# A nanobody on the surface of a GCN5 family acetyltransferase

The surface this nanobody covers, on a GCN5 family acetyltransferase from Actinomycetes, is built from helices and loops. Exposed leucine, isoleucine and phenylalanine side chains lie among acidic residues and arginines.

Target sequence: MERRTPPKVTVRPYRPEDWDAIARIHDIARLDELRCSVGLEAFLTLAETHEEEGLFDGDLWVAEADDGTGEGPQVAGFAAFADAELTWLYVDPARYRQGIGRILLGQVLSADDSARIECTVLAGNDHARALYESAGFTVVETKTGKLAGNERFAATGHVMEWHRP

Starting nanobody: QVQLVESGGGLVQAGGSLRLSCAASGIILSELINAWYRQDPGKQRALVARIVFEDTTNYDDSVKGRFTISRDNAKNTVHLQMNSLKPEDTAVYYCNALDLNEYENYWGQGTQVTVSS

The two are predicted to dock like this:
Amino acid sequence: MERRTPPKVTVRPYRPEDWDAIARIHDIARLDELRCSVGLEAFLTLAETHEEEGLFDGDLWVAEADDGTGEGPQVAGFAAFADAELTWLYVDPARYRQGIGRILLGQVLSADDSARIECTVLAGNDHARALYESAGFTVVETKTGKLAGNERFAATGHVMEWHRP
Amino acid sequence: QVQLVESGGGLVQAGGSLRLSCAASGIILSELINAWYRQDPGKQRALVARIVFEDTTNYDDSVKGRFTISRDNAKNTVHLQMNSLKPEDTAVYYCNALDLNEYENYWGQGTQVTVSS
């Protein structure tokens, strides 16, 4: 089986023109995330949740992928970080297994000075958990509470920590 | 040339019922996420009910048990059955369809629902 050359991936700060792309990425990826966890009944769009859940409260990074087709780089994922917490991380599902999540995570970890960084991943979201573990995050607590972004629903989450070497 | 046309709004007494309908042309509703939103004067539109994929529905807590969203695929229409209406249900209601592949929101023009005490 012939393997394609991986896309060139760069990370940069969010720009307002990225909104449609990150909202699309979130909404598609969130459906996958909820399908394996809380259920699709809990789905809300990025437009509906971003303000209350603080998408713009800290750093917001955007990954661009360039496939070499002449169309130029296209938004492929995003990550948000505030107060020593990785609060959002989504990659376009059509681009899974291209290293984009790990590159975004690397940017977050390198841009911050905190000795300890936290994230929470929904139980059942094994794809995201494996990504965090590959970067050195470990689960320190598993708890049931209200789903972030839709507190009418209960959710079980793995609290994970990364420690700067 | 996508068009969503709402109908079925009007004036009703508290405790009554209305059925809103939304007819779609230029898109196939069963391939999209379908929703009803409401808008109060001076506020942004707020979700009332949604049909997500796999026929999964969700509702705002204030309407759960009283409102039912449904879709008729043969007629390419989405409906909101509104029972046990209260004065606080008074708003303009909008039909919405979200196409995630193209990232397009399609909106109807809105239909007024007024619930008198």

Numbering is sequential along each chain, rather than by an antibody scheme. The binder's CDR2 loop covers target Leu31, Leu40, Glu41 and Phe43, while CDR3 lies along the target helix bearing Asp20, Asp27 and Ile28.

All structures are models, and computation alone judges whether a mutation strengthens, weakens or maintains binding. Each trial modifies the incumbent, the best design so far, and is compared with it.

## CDR2 and its neighbours

Trial 1, V52R/Y103W, gives a large predicted loss. In the starting binder, Val52 of CDR2 rests on target Leu40 and Phe43, and Tyr103 of CDR3 on target Asp20, Ala23 and Arg24. The variant cannot be placed reliably. A long, charged arginine probably suits the nonpolar patch poorly, but the bulkier tryptophan may also contribute.

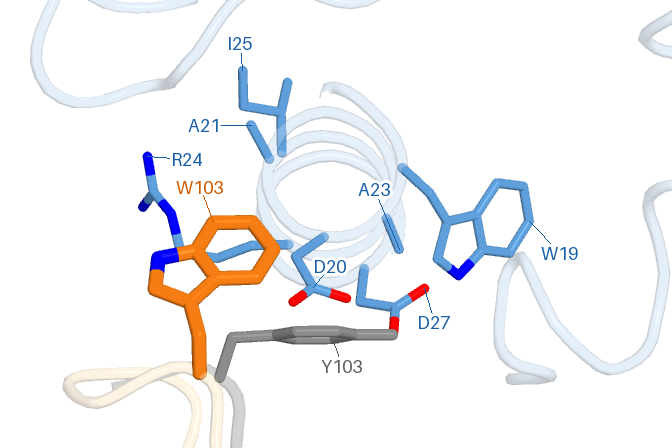
Y103W overlaid on the incumbent's pose, with the old side chain gray, the new one orange, and target residues, including Asp20, Ala23 and Arg24, blue. Each close-up shows one of several predicted models, with close polar atoms joined by dashes; the text goes by what most predictions agree on, which may be fewer bonds.

In trial 2, V52G is predicted to impair binding severely. Glycine removes the side chain that meets target Leu40 and Phe43, and no dependable complex emerges. This isolated mutation suggests that valine supplies important packing, backbone restraint, or both.

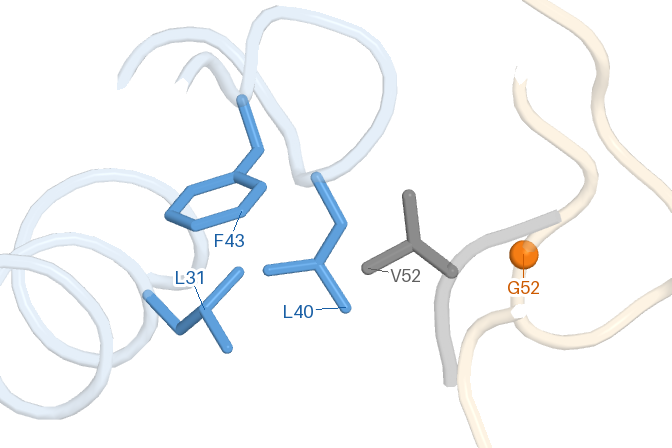
V52G beside target Leu31, Leu40 and Phe43.

Trial 3, Y59L/L98V, is far inferior by the score. Binder position 59, in CDR2, keeps its hydrogen bond to target Arg152, which it makes through its backbone. In CDR3, valine gives up leucine's faint contact with target Asp27 and Thr45. These small differences do not explain so large a loss.

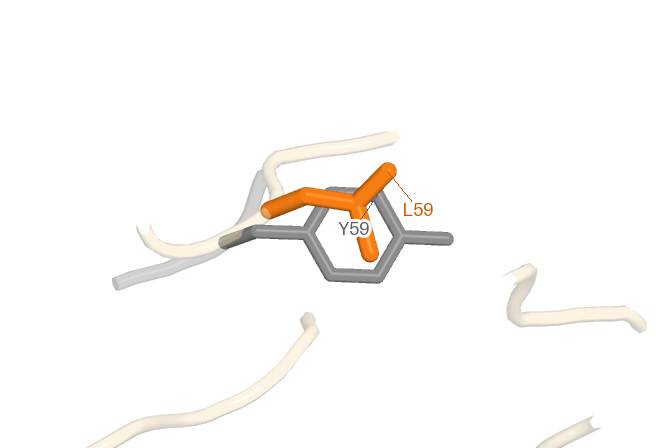
Y59L, with no target residue near enough to draw.

Trial 4, F53I, brings a predicted gain and becomes the incumbent. Binder Phe53, in CDR2, contacts target Leu31, whereas isoleucine reaches both Leu31 and Leu40. The branched aliphatic chain appears to fit these leucines better than a flat ring does.

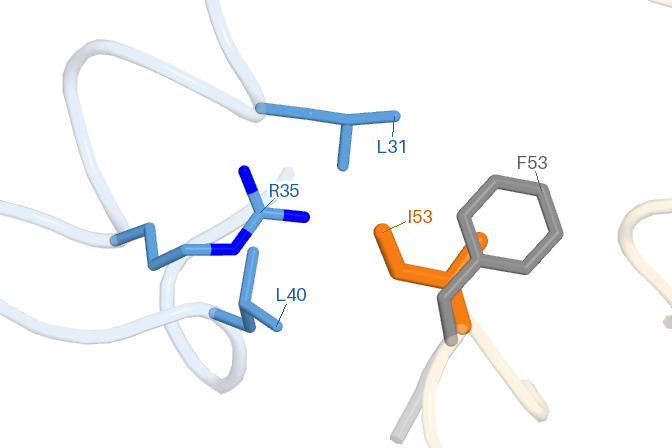
F53I among target Leu31, Arg35 and Leu40.

In trial 5, T56S/N58S is inferior by the score. Within CDR2, Ser56 keeps threonine's contact with target Leu40 but loses Glu41. Binder Ser58 still touches target Glu41, without asparagine's hydrogen bonds to the backbone of Glu41 and Phe43. The neighbours also rearrange: binder Arg50 gains a bond to the target backbone, while Ile53 leaves both target leucines.

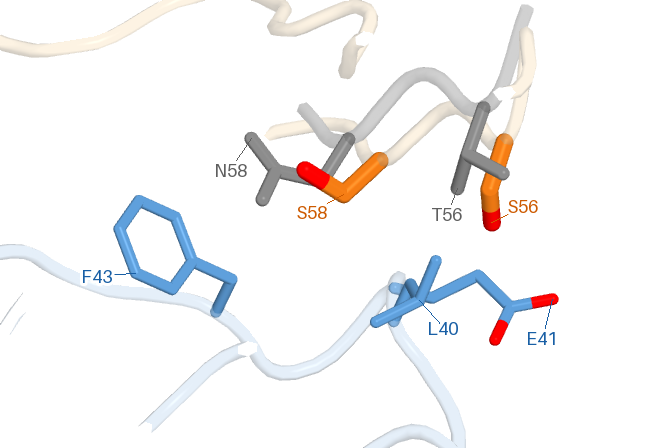
T56S/N58S beside target Leu40, Glu41 and Phe43.

## Around target Phe43, Ile28 and Glu41

Trial 6, V52Y/L100Y, produces a large predicted loss. The incumbent sets Val52 against target Phe43, and Leu100 of CDR3 against target Asp27 and Ile28. With both tyrosines, the binder's placement is uncertain. Crowding by the larger rings is plausible at either site.

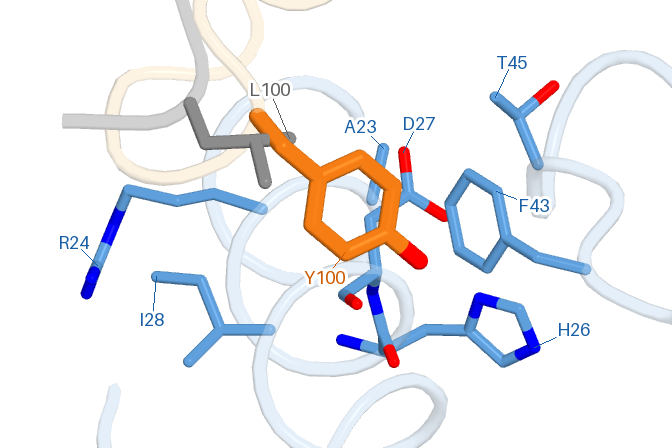
L100Y overlaid on the incumbent's pose, near target Asp27, Ile28 and Phe43.

Trial 7, R50Q/L100Y, is predicted to impair binding greatly. Binder Arg50, in CDR2, lies against target Phe43 and forms a salt bridge with Glu48, a pairing that neutral glutamine cannot reproduce. The variant has no trustworthy modelled arrangement. Because L100Y again has a partner, its own effect remains unknown.

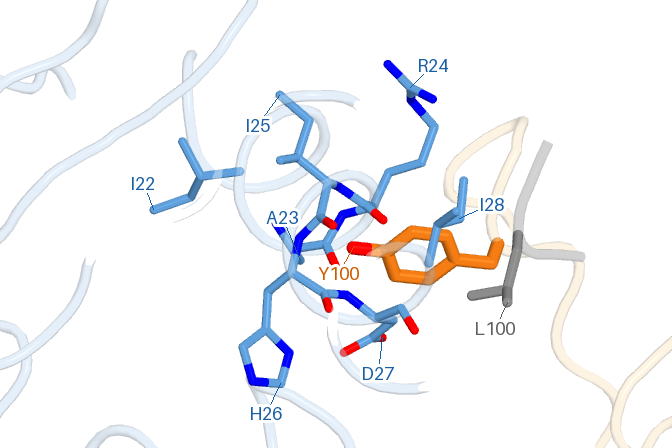
L100Y superimposed on the incumbent's pose, near target Arg24, Asp27 and Ile28.

In trial 8, T56S alone gives a predicted loss. Serine again retains target Leu40 and loses Glu41. Since it preserves threonine's hydroxyl but lacks its methyl group, the branch seems to be the useful feature.

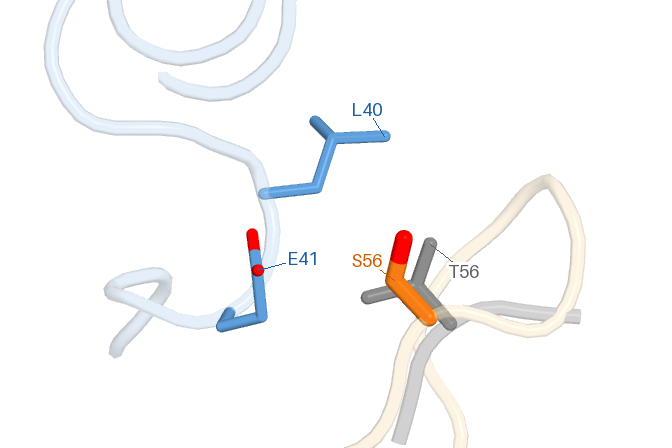
T56S beside target Leu40 and Glu41.

Trial 9, T56V/N58T, is superior by the score, and both mutations join F53I in the incumbent. Binder Val56 preserves the packing on target Leu40 and Glu41. Binder Thr58 still touches target Glu41 and bonds to its backbone, although the bond to Phe43 disappears. Valine offers threonine's shape without its polarity, which may suit the neighbouring leucine, but either mutation could account for the gain.

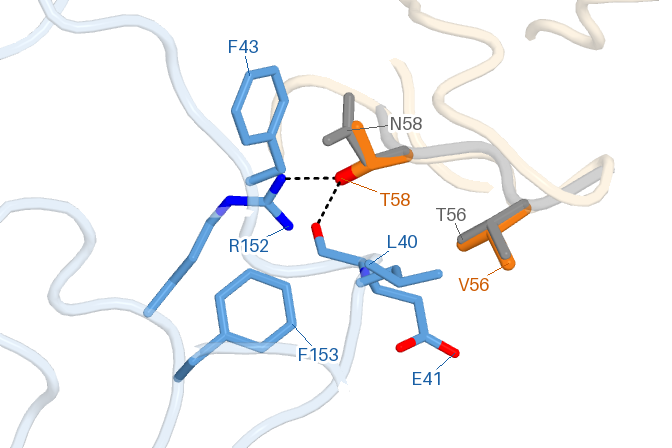
T56V/N58T near target Leu40, Glu41, Phe43 and Arg152.

In trial 10, I33V/E54D brings a large predicted loss. Shortening Ile33 in CDR1 removes its contact with target Phe43. In CDR2, Asp54 maintains glutamate's salt bridge to target Arg35, but binder Val52 shifts from target Phe43 to Leu40, and binder Ile53 loses both leucines. The shorter acid may pull the loop out of position, though its effect is not isolated.

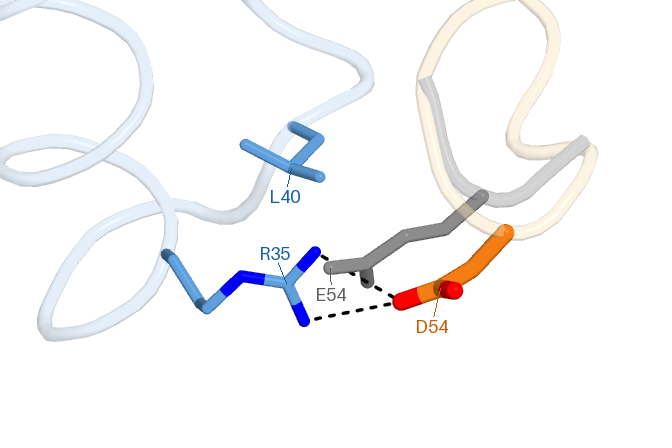
E54D beside target Arg35 and Leu40.

## CDR3 against target Asp27

Trial 11, L98A/N101G, is predicted to impair binding. Both original CDR3 side chains make only glancing contacts. Ala98 loses those with target Asp27 and Thr45, while Gly101 brushes target Arg24, as asparagine does, and also Ile28. Binder Leu100 loses its packing on target Ile28, suggesting that trimming its neighbours loosens the loop.

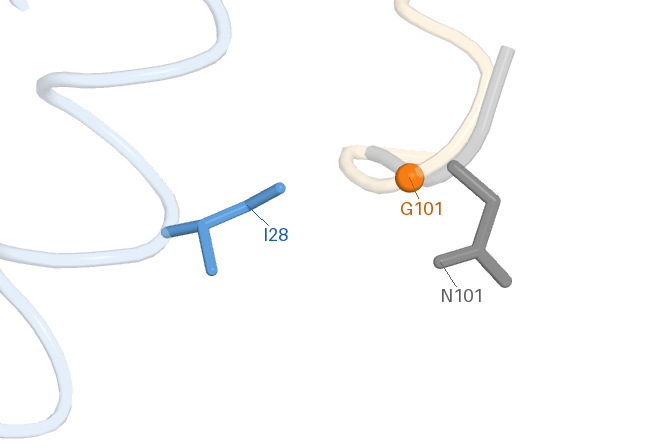
N101G beside target Ile28.

Trial 12, L98Y/L100I, is predicted to improve binding, and both mutations are carried forward. Where Leu98 only grazes target Asp27 and Thr45, tyrosine packs against both and hydrogen-bonds to Asp27. Binder Ile100 covers target Asp27 and Ile28 and newly reaches Leu31. Elsewhere, binder Tyr103 gains a hydrogen bond to target Trp19, while binder Ile33 leaves target Phe43. Fuller coverage of the helix plausibly explains the pair's advantage.

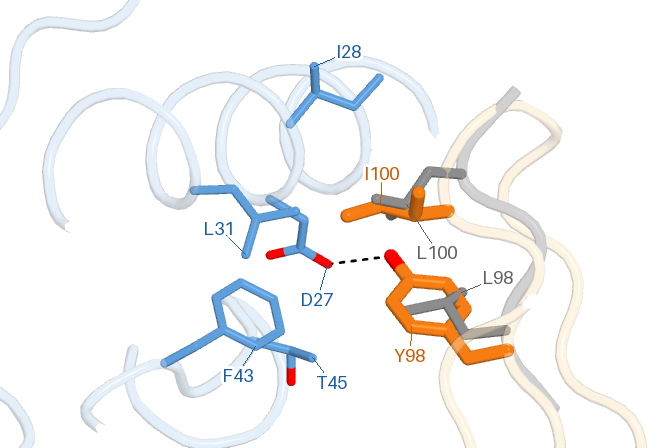
L98Y/L100I among target Asp27, Ile28, Leu31 and Thr45.

## The patch at target Leu40

In trial 13, V56P is far inferior by the score. Proline still meets target Leu40 and Glu41, but binder Ile53 and Thr58 lose their packing on those residues, respectively. Proline restricts the backbone and lacks an amide hydrogen, so it may distort CDR2.

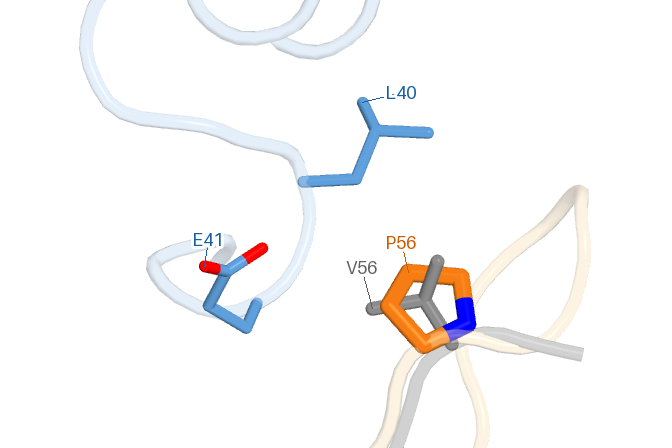
V56P beside target Leu40 and Glu41.

Trial 14, V56M/Y98H, yields a large predicted loss. Methionine retains valine's partners, target Leu40 and Glu41. Histidine only skims target Asp27, giving up tyrosine's hydrogen bond and packing, and a new backbone bond from binder Asn101 to target Arg24 does not compensate. The contacts point toward position 98, but the flexible methionine may share responsibility.

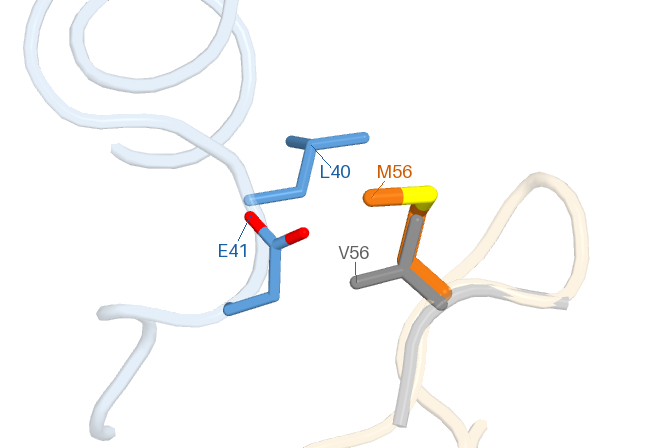
V56M beside target Leu40 and Glu41.

## The charged margins

In trial 15, Y103D is predicted to impair binding. The binder's tyrosine bonds to target Trp19 and spreads across Asp20, Ala23 and Arg24. Aspartate packs only against target Asp20 and brings negative charge near both Asp20 and Asp27. Binder Ile100 also loses target Leu31. Reduced packing and repulsion probably act together.

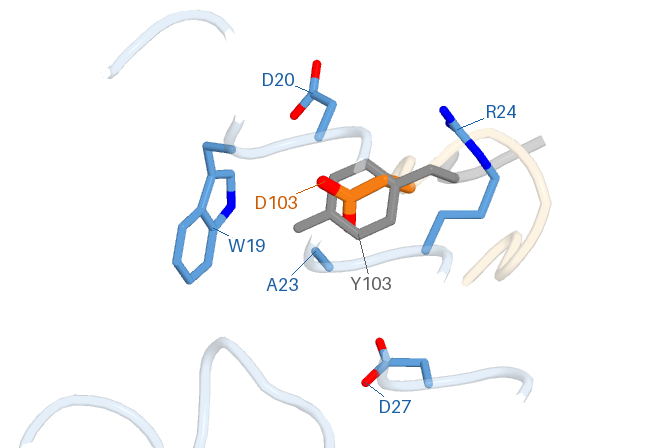
Y103D near target Trp19, Asp20, Arg24 and Asp27.

Trial 16, E54A/Y98L, is inferior by the score. Alanine removes the salt bridge to target Arg35, and leucine returns to marginal contact with target Asp27 and Thr45. Binder Ile53 also loses target Leu31, and binder Tyr103 its bond to target Trp19. Each mutation removes a polar interaction, and their costs cannot be separated.

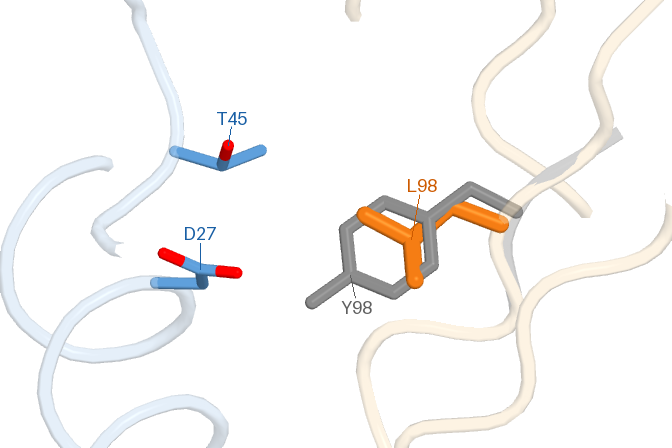
Y98L beside target Asp27 and Thr45.

Trial 17, T57S/Y59F, leaves predicted binding essentially unchanged, and the incumbent stays. In CDR2, either residue at position 57 scarcely meets target Glu41, and Phe59 preserves the backbone hydrogen bond to target Arg152. The threonine methyl and tyrosine hydroxyl appear dispensable here.

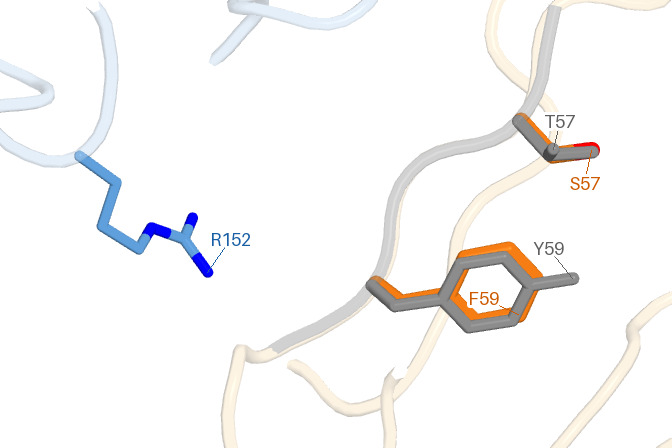
T57S/Y59F near target Arg152.

## The interface as a whole

The best design carries F53I/T56V/N58T/L98Y/L100I. It is far superior to the start by the score, and its interface is modelled with confidence.

Final sequence: QVQLVESGGGLVQAGGSLRLSCAASGIILSELINAWYRQDPGKQRALVARIVIEDVTTYDDSVKGRFTISRDNAKNTVHLQMNSLKPEDTAVYYCNAYDINEYENYWGQGTQVTVSS

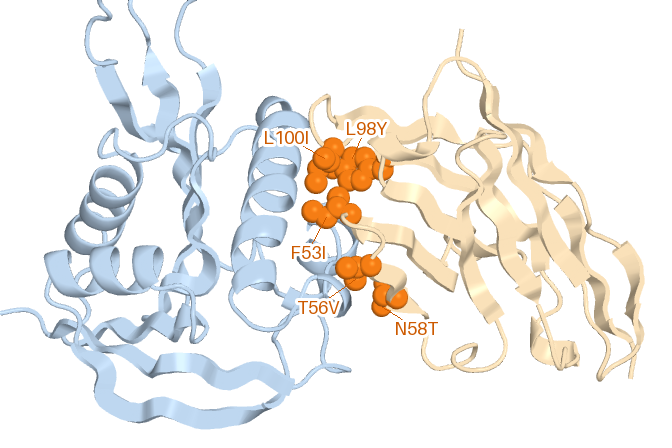
The final complex, with the target pale blue, the binder pale orange, and side chains that differ from the start as orange spheres.

Over target Leu31, Leu40, Glu41 and Phe43, the predictions favor compact, branched binder side chains: Val52, Ile53, and Val56 paired with Thr58. In CDR3 they favor Tyr98 together with Ile100 around target Asp27, and Tyr103 reaching target Trp19.

Polar contacts surround this packing in the favored design. Binder Arg50 and framework Tyr37 engage target Glu48, binder Glu54 pairs with target Arg35, and binder Asp61 and the Tyr59 backbone meet target Arg152. Binder positions 37 and 61 remain untested.

In the binder, the predictions disfavor glycine at 52, serine or proline at 56, and aspartate at 103. Bulky residues at 52, tyrosine at 100, smaller residues at 98, and replacements for Arg50 or Glu54 also look unfavorable, although that evidence comes only from paired mutations.